# Nanobody substitutions against a Paenibacillus YolD-like protein

Target, a YolD-like family protein from Paenibacillus: MKQESRPREKPILDQKEWDIIDLSLYHSMEDHAPVTLTLWDPFVDRKAKGIVMQVDRQLKRIKLRWSEDDWDWIDMNEIIALSN

Starting nanobody, numbered sequentially along its chain: QVQLQESGGGLVQAGGSLRLSCAASGRTSSINAMGWFRQAPGKEREFVATISLSDGSTYYTDSVKGRFTISRDNAKNTVYLQMNSLKPDDTAVYYCAATKDELDDYQYASLYQYWGQGTQVTVSS

Folding the sequences together gives this model.
């Protein structure tokens, strides 16, 4: 049923939107609280659920723990929204 | 972090069968979907099949429905693509792909985090 859509453009987040995301990342890390990241993709959003273990501002990535022994680095530039 | 290793490719006559395997290793416990894409020379990589590892649902591109079956072996972190009634148009490099993301759609290559090196399938007339 799918017709390939044209690629959509990445949303440009303003500073307030970034501040909210940054605060939520920090709270997840501090409280070990799960978050769901909405990650940008040219066609459809991706959802990554886990706990933020580290924010590396030099390399612009976060360490997301999916489960007890399973984690990955996620590029902060891919994050377009965050929810609990 | 996750390594995917395909196997089972080769040369086969039209009408024949092959079974591809993809073994996942590394930090694999949170993989939510694994599947197959293929790329013929001069063409874009196209979706073939995906299996959801959370509920076992399977998804196929139209040109392979009824001929290809994707399945999994949870004990080995392995997925399989059984390819029957092969046609010359199935000739391609087949890539295993996986993601830990939750997806509502499986057909776009950009949705997958991890990729194998590919295995060649050649179907002769």
């Amino acid at each position: 049923m799918k017709q390939e859509s044209r690629p959509r453009e990445k949303p440009i987040l303003d500073q307030k939107e970034w501040d909210i995301i940054d605060l939520s990342l920090y709270h997840s890390m501090e409280d070990h609280a799960p978050v769901t990241l909405t990650l940008w993709d040219p066609f459809v959003d991706r959802k990554a659920k886990g706990i933020v273990m580290q924010v590396d501002r030099q390399l612009k990535r976060i360490k997301l723990r999916w489960s007890e022994d399973d984690w990955d680095w996620i590029d902060m530039n891919e994050i377009i929204a965050l929810s609990n | 972090q996750v390594q995917l290793q395909e196997s089972g490719g080769g040369l086969v006559q039209a009408g024949g069968s092959l079974r591809l395997s993809c073994a996942a290793s590394g930090r694999t416990s949170s993989i939510n979907a694994m599947g197959w894409f293929r790329q013929a020379p001069g063409k874009e990589r196209e979706f073939v099949a995906t299996i959801s590892l959370s509920d076992g649902s399977t998804y196929y591109t139209d040109s392979v429905k009824g001929r290809f079956t994707i399945s999994r072996d949870n004990a080995k972190n392995t997925v399989y693509l059984q390819m029957n009634s092969l046609k010359p148009d199935d000739t391609a490099v087949y890539y295993c792909a996986a993601t830990k993301d939750e997806l509502d759609d499986y057909q776009y290559a950009s949705l997958y985090q991890y990729w194998g090196q590919g295995t060649q399938v050649t179907v002769s007339s």

All structures and outcomes here are computer predictions of binding, not measurements.

## Trial 1: L111Y

Problem: How does the starting design fare with tyrosine replacing Leu111 in CDR3?

Solution: L111Y is a far poorer predicted binder. Leu111 rests against the target's loop residues Asp41 and Val44, whereas the tyrosine variant cannot be placed reliably. The larger, rigid ring may not fit where leucine does.

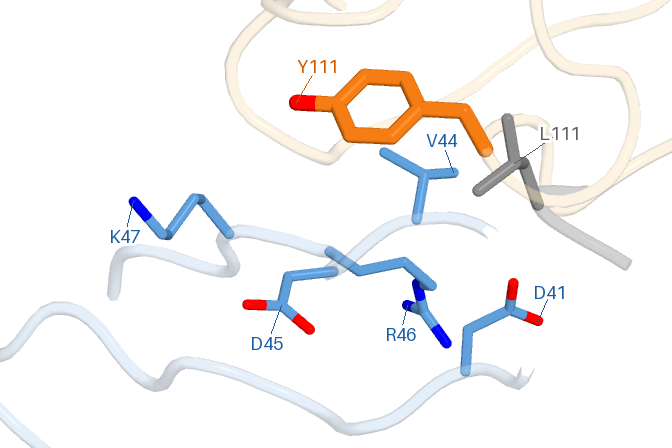
L111Y beside target Asp41, Val44 and Arg46, with the old side chain gray, the new one orange and target residues blue. These views use one predicted model apiece and draw its polar contacts as dashes; only those that persist from model to model count as bonds in the text.

## Trial 2: K100R

Problem: Can arginine, which is also positive, stand in for Lys100 in CDR3?

Solution: The calculation strongly disfavors K100R. Lys100 lies against the target's Trp66 and forms salt bridges with Asp70 and Asp72. Arginine yields no dependable pose, which suggests that the shape and reach of the charged group matter too.

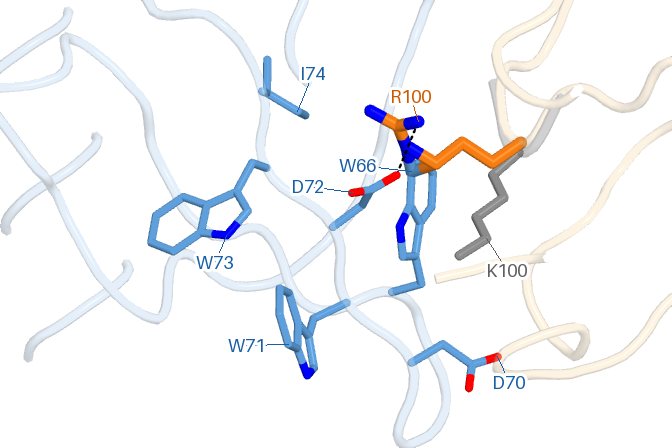
K100R with target Trp66, Asp70 and Asp72.

## Trial 3: S30Y

Problem: What happens when the small Ser30 in CDR1 becomes tyrosine?

Solution: Predicted binding is much poorer with S30Y. Ser30 nestles against the target's Trp66 and Asp70 and hydrogen-bonds to Ser67 and Asp70. The variant's placement is uncertain, but tyrosine probably brings too much bulk and holds its hydroxyl too far out.

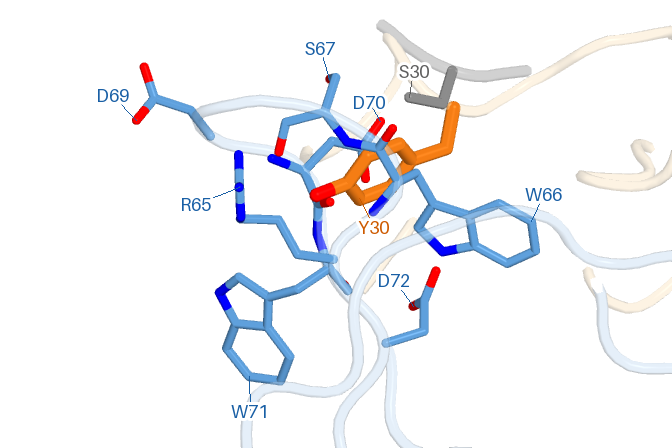
S30Y laid onto the earlier design's pose, near target Trp66, Ser67 and Asp70.

## Trial 4: E102T

Problem: What follows from exchanging CDR3's acidic Glu102 for a short, neutral threonine?

Solution: E102T is disfavored. Either residue makes a backbone-to-backbone hydrogen bond with the target's Lys47, and threonine also leans against that lysine. Elsewhere, the binder's Ser29 loses its backbone hydrogen bond to target Asp70, and Leu111 leaves target Asp41. The branched side chain may shift how the binder sits.

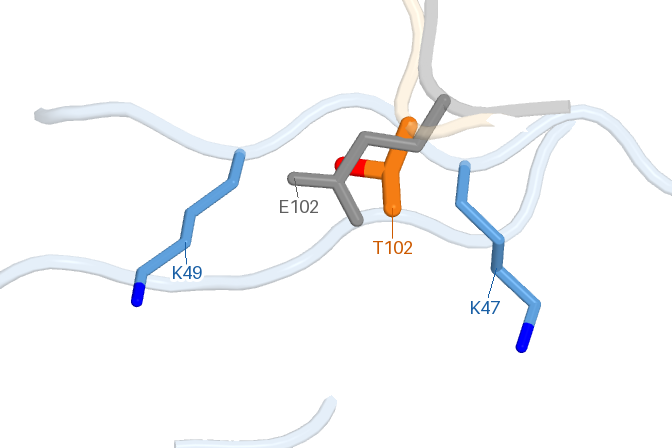
E102T with target Lys47 and Lys49.

## Trial 5: T99N

Problem: Does it matter if Thr99, early in CDR3, becomes asparagine?

Solution: T99N makes a poorer predicted binder. Thr99 has no consistent contact with the target, and the variant has no trustworthy pose, so contacts do not explain the result. Threonine might help shape the loop that presents the neighboring Lys100.

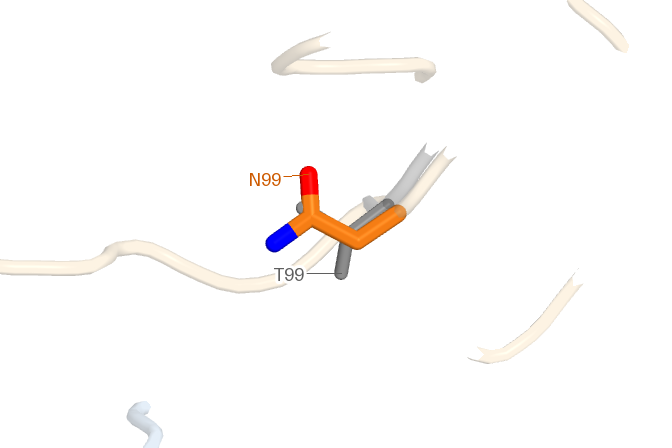
T99N, with no target residue close enough to be drawn.

## Trial 6: D101F

Problem: How does an aromatic phenylalanine compare with the charged Asp101 in CDR3?

Solution: D101F is a better predicted binder and becomes the running best. Asp101 touches the target's Arg46 and Lys47 and forms a salt bridge with Arg46. Phenylalanine instead settles against Leu39, Arg46, Ala48 and Trp66, all on target strands. Covering this largely nonpolar patch appears to be worth more than the salt bridge.

Elsewhere, the binder's Leu103 gains contact with target Arg46 and Gln1 hydrogen-bonds to target Asp72, while Ser30 packs less against target Asp70.

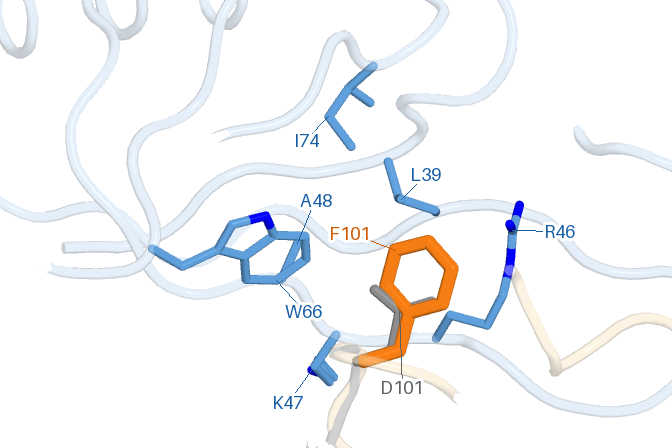
D101F among target Leu39, Arg46, Ala48 and Trp66.

## Trial 7: S110D

Problem: With D101F carried forward, what does aspartate do in place of CDR3's Ser110?

Solution: The calculation disfavors S110D. Ser110 hydrogen-bonds to the target's Asp41, and the substitution replaces that bond with a negative charge close to another negative charge. Repulsion is the likely cost. The binder's Gln1 also loses its bond to target Asp72, though Gln107 gains contact with target Lys2.

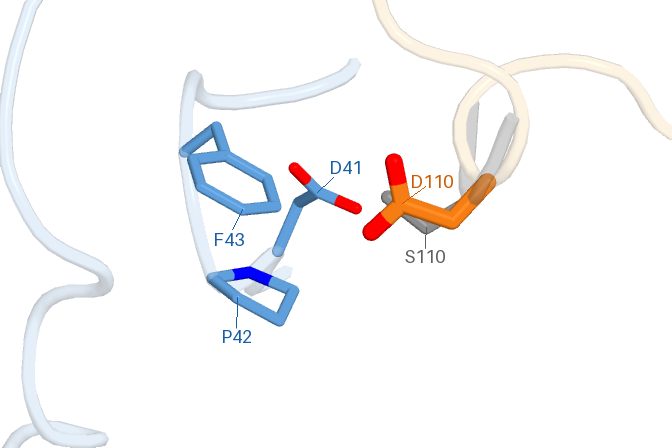
S110D beside target Asp41, Pro42 and Phe43.

## Trial 8: K100G

Problem: What if glycine removes the side chain of the binder's Lys100 altogether?

Solution: K100G is a far poorer predicted binder than the running best, and no convincing pose emerges. Glycine can neither cover the target's Trp66 nor pair with Asp70 and Asp72 as lysine does. It may also loosen CDR3.

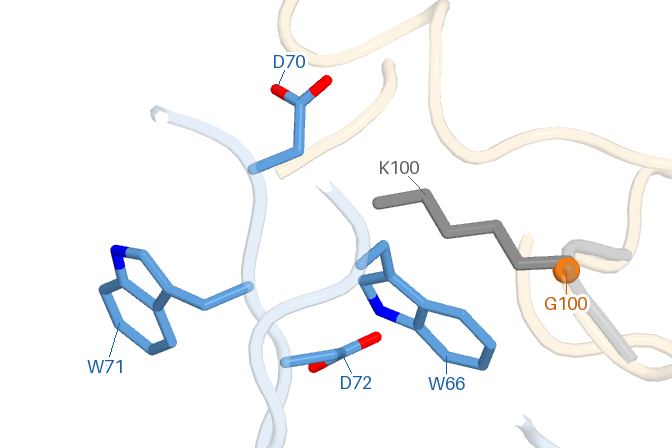
K100G with target Trp66, Asp70 and Asp72.

## Trial 9: S110H

Problem: How does histidine fare in place of the binder's Ser110?

Solution: S110H is favored, and joins D101F in the running best. Histidine keeps serine's hydrogen bond to the target's Asp41 and also lays its ring against that residue. A hydrogen-bond donor with more surface and no negative charge seems to suit this spot.

The gain comes despite lost hydrogen bonds from the binder's Gln1 to target Asp72 and from Ser29 to target Asp70, and lost packing of Arg27 against target Trp71.

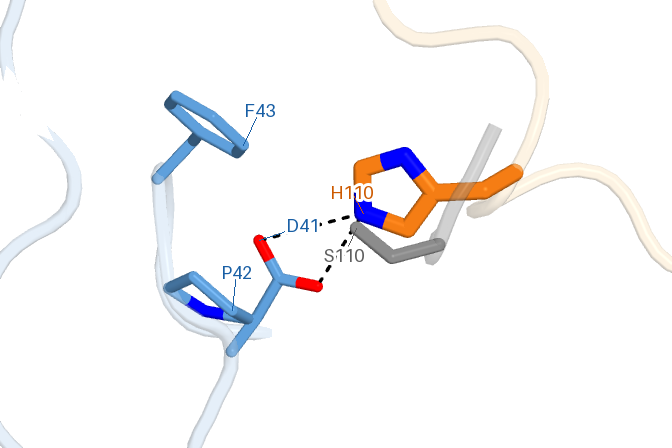
S110H beside target Asp41, Pro42 and Phe43.

## Trial 10: S30T

Problem: In the design carrying D101F and S110H, what comes of adding a methyl group to Ser30, making it threonine?

Solution: S30T gives a poorer predicted binder. Threonine still touches the target's Trp66 and hydrogen-bonds to Asp70, but serine's bond to Ser67 is gone. The methyl may keep the hydroxyl from its best orientation. A new hydrogen bond from the binder's Tyr108 to target Ser5 does not make up the difference.

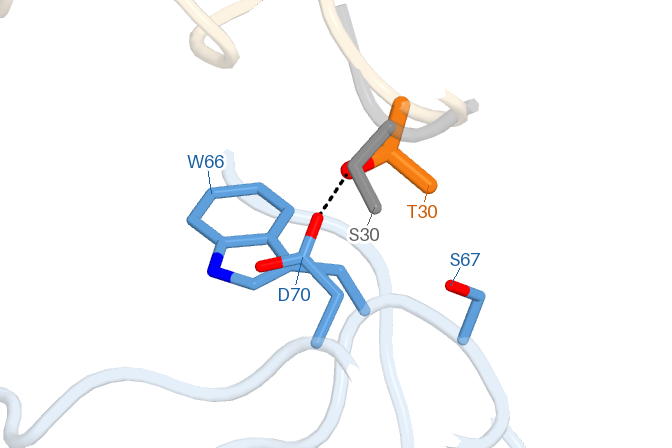
S30T with target Trp66, Ser67 and Asp70.

## Trial 11: K100F

Problem: What is the effect of an uncharged phenylalanine ring in place of the binder's Lys100?

Solution: K100F is heavily disfavored. The ring maintains contact with the target's Trp66 but cannot form lysine's salt bridges with Asp70 and Asp72. The binder's Ser30 also loses its hydrogen bonds to target Ser67 and Asp70, although it and Ser29 make other contacts with Asp70. Alongside the arginine and glycine results, this suggests the site needs lysine's charge and shape together.

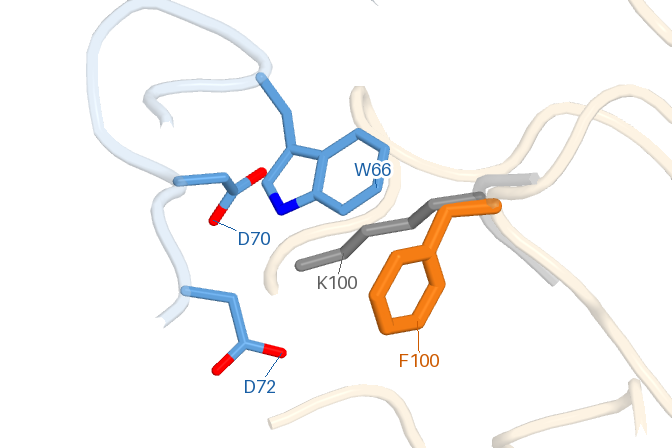
K100F with target Trp66, Asp70 and Asp72.

## Trial 12: D104Y

Problem: How does the calculation respond when CDR3's Asp104 becomes tyrosine?

Solution: Predicted binding is essentially unchanged, so D104Y is not carried forward. Asp104 only grazes the target's Val44 and Asp45. Tyrosine lies against these and Lys47, to which it also hydrogen-bonds. The binder's Glu102 gains contact with target Lys47, and Gln113 bonds to target Asp72.

However, the binder's Ser30 loses its hydrogen bond to target Asp70, Lys100 its salt bridge with target Asp72, and Leu103 its contact with target Arg46. Gains and losses appear to cancel.

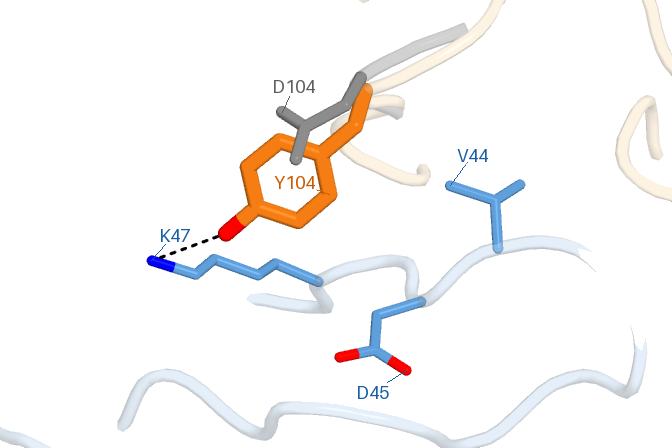
D104Y near target Val44, Asp45 and Lys47.

## Trial 13: F101D

Problem: With His110 now in the binder, what happens if Phe101 returns to aspartate?

Solution: F101D is a much poorer predicted binder. Aspartate restores the salt bridge with the target's Arg46 but gives up the ring's contacts with Leu39, Ala48 and Trp66. The binder's Ser30 loses its bond to target Ser67, and Leu111 leaves target Arg46. New contacts from Leu103 to target Val44 and from Asp104 to the backbone of target Asp45 do not compensate. The reversal supports the inference that this patch prefers nonpolar cover.

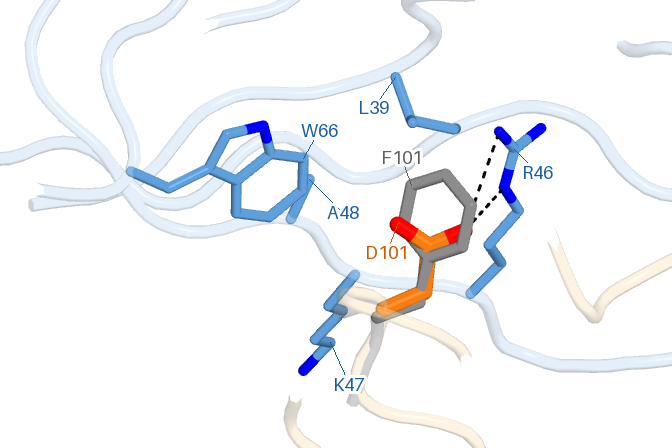
F101D among target Leu39, Arg46, Ala48 and Trp66.

## Trial 14: Y108V

Problem: Can the smaller valine do the job of Tyr108 in CDR3?

Solution: The calculation disfavors Y108V by a wide margin. Tyr108 spans the target's loop residues Phe43 and Val44, while valine reaches only Val44. Losing the contact between aromatic rings is the probable cause, and a backbone hydrogen bond gained between the binder's Ser30 and target Asp70 does not offset it.

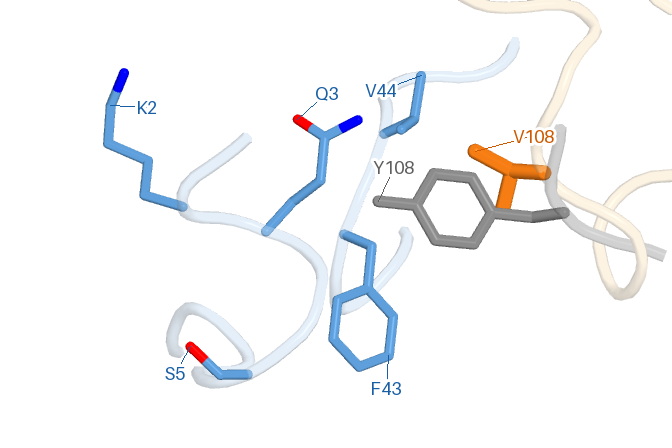
Y108V with target Phe43 and Val44.

## Trial 15: L103I

Problem: What changes when CDR3's Leu103 is swapped for its isomer, isoleucine?

Solution: L103I proves a far poorer predicted binder. Leucine rests on the target's Arg46, whereas isoleucine loses that contact and only brushes Val44 and Asp45. Since the side chains match in size and are both nonpolar, isoleucine's branch next to the backbone probably redirects the side chain or the loop.

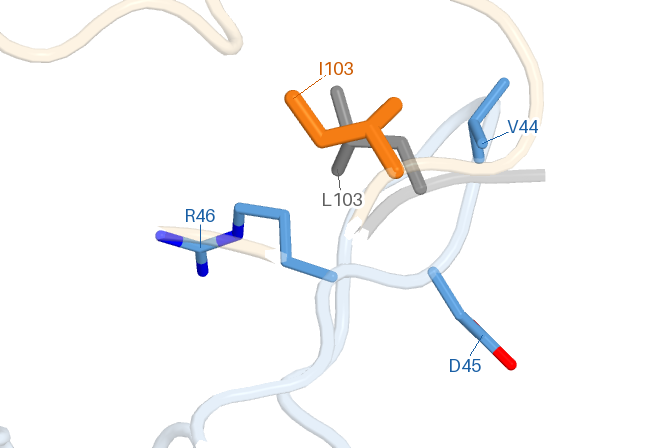
L103I near target Val44, Asp45 and Arg46.

## Trial 16: S30V

Problem: How does a small nonpolar valine fare in place of the binder's Ser30?

Solution: S30V is disfavored. Valine touches the target's Asp70, but lacks serine's hydrogen bonds to Ser67 and Asp70 and its contact with Trp66. The binder's Ser29 also lets go of target Ser67, and Phe101 of target Leu39, while Arg27 trades packing against target Asp70 for a salt bridge with Asp69. Without the hydroxyl, CDR1 seems to sit differently.

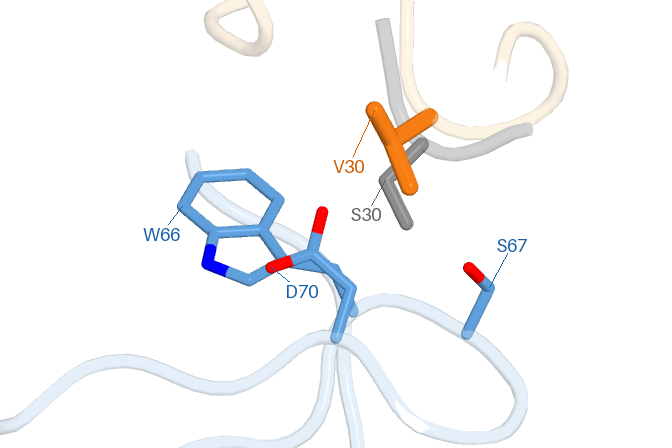
S30V with target Trp66, Ser67 and Asp70.

## Trial 17: S30L

Problem: What does the longer leucine do in place of the binder's Ser30?

Solution: With S30L, predicted binding is far poorer. Leucine presses against the target's Trp66 and Asp70 but cannot make serine's hydrogen bonds, and the binder's Phe101 loses contact with target Leu39. Across this position, threonine and valine cost less than leucine and tyrosine, suggesting a tight site suited to a small, unbranched hydroxyl side chain.

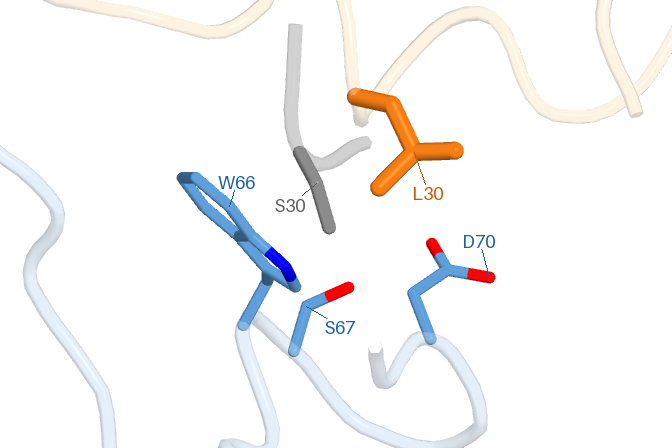
S30L with target Trp66, Ser67 and Asp70.

## The overall best design

The best design carries D101F and S110H. It is a far better predicted binder than the start, and its modelled interface is moderately confident.

Final sequence: QVQLQESGGGLVQAGGSLRLSCAASGRTSSINAMGWFRQAPGKEREFVATISLSDGSTYYTDSVKGRFTISRDNAKNTVYLQMNSLKPDDTAVYYCAATKFELDDYQYAHLYQYWGQGTQVTVSS

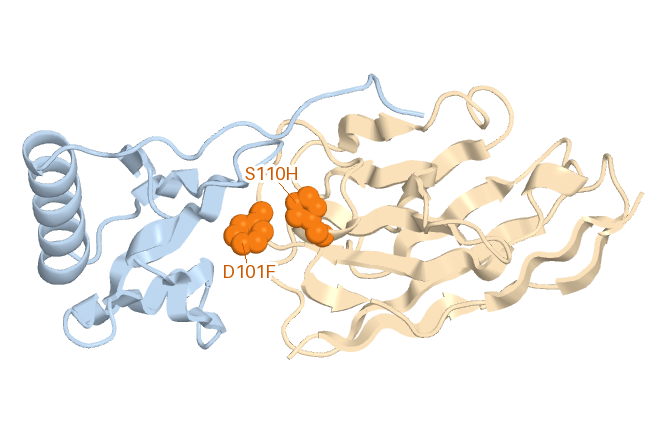
The whole final complex, with the target pale blue, the binder pale orange and the substituted Phe101 and His110 side chains as orange spheres.

## What the predictions favor for this target

On the target's strands, the predictions favor phenylalanine over aspartate at binder position 101, covering Leu39, Arg46, Ala48 and Trp66. They favor lysine at 100, lying along target Trp66 and pairing with Asp70 and Asp72, and leucine at 103 against target Arg46. Between them, the binder's Glu102 bonds backbone to backbone with target Lys47. In CDR1, serine is preferred at 30, hydrogen-bonding to target Ser67 and Asp70, with Arg27 and Ser29 making contacts nearby.

Along the target loop from Asp41 to Val44, the calculation favors an aromatic ring at binder position 108 to reach Phe43, a hydrogen-bonding histidine at 110 facing Asp41, and leucine at 111.

The predictions argue against negative charge at binder positions 101 and 110, bulk or branching at 30, tyrosine at 111, and glycine or phenylalanine at 100. Even the modest substitutions K100R, L103I, E102T and T99N are disfavored. Extra contacts alone, as with Tyr104, bring no predicted benefit when established ones are lost in exchange.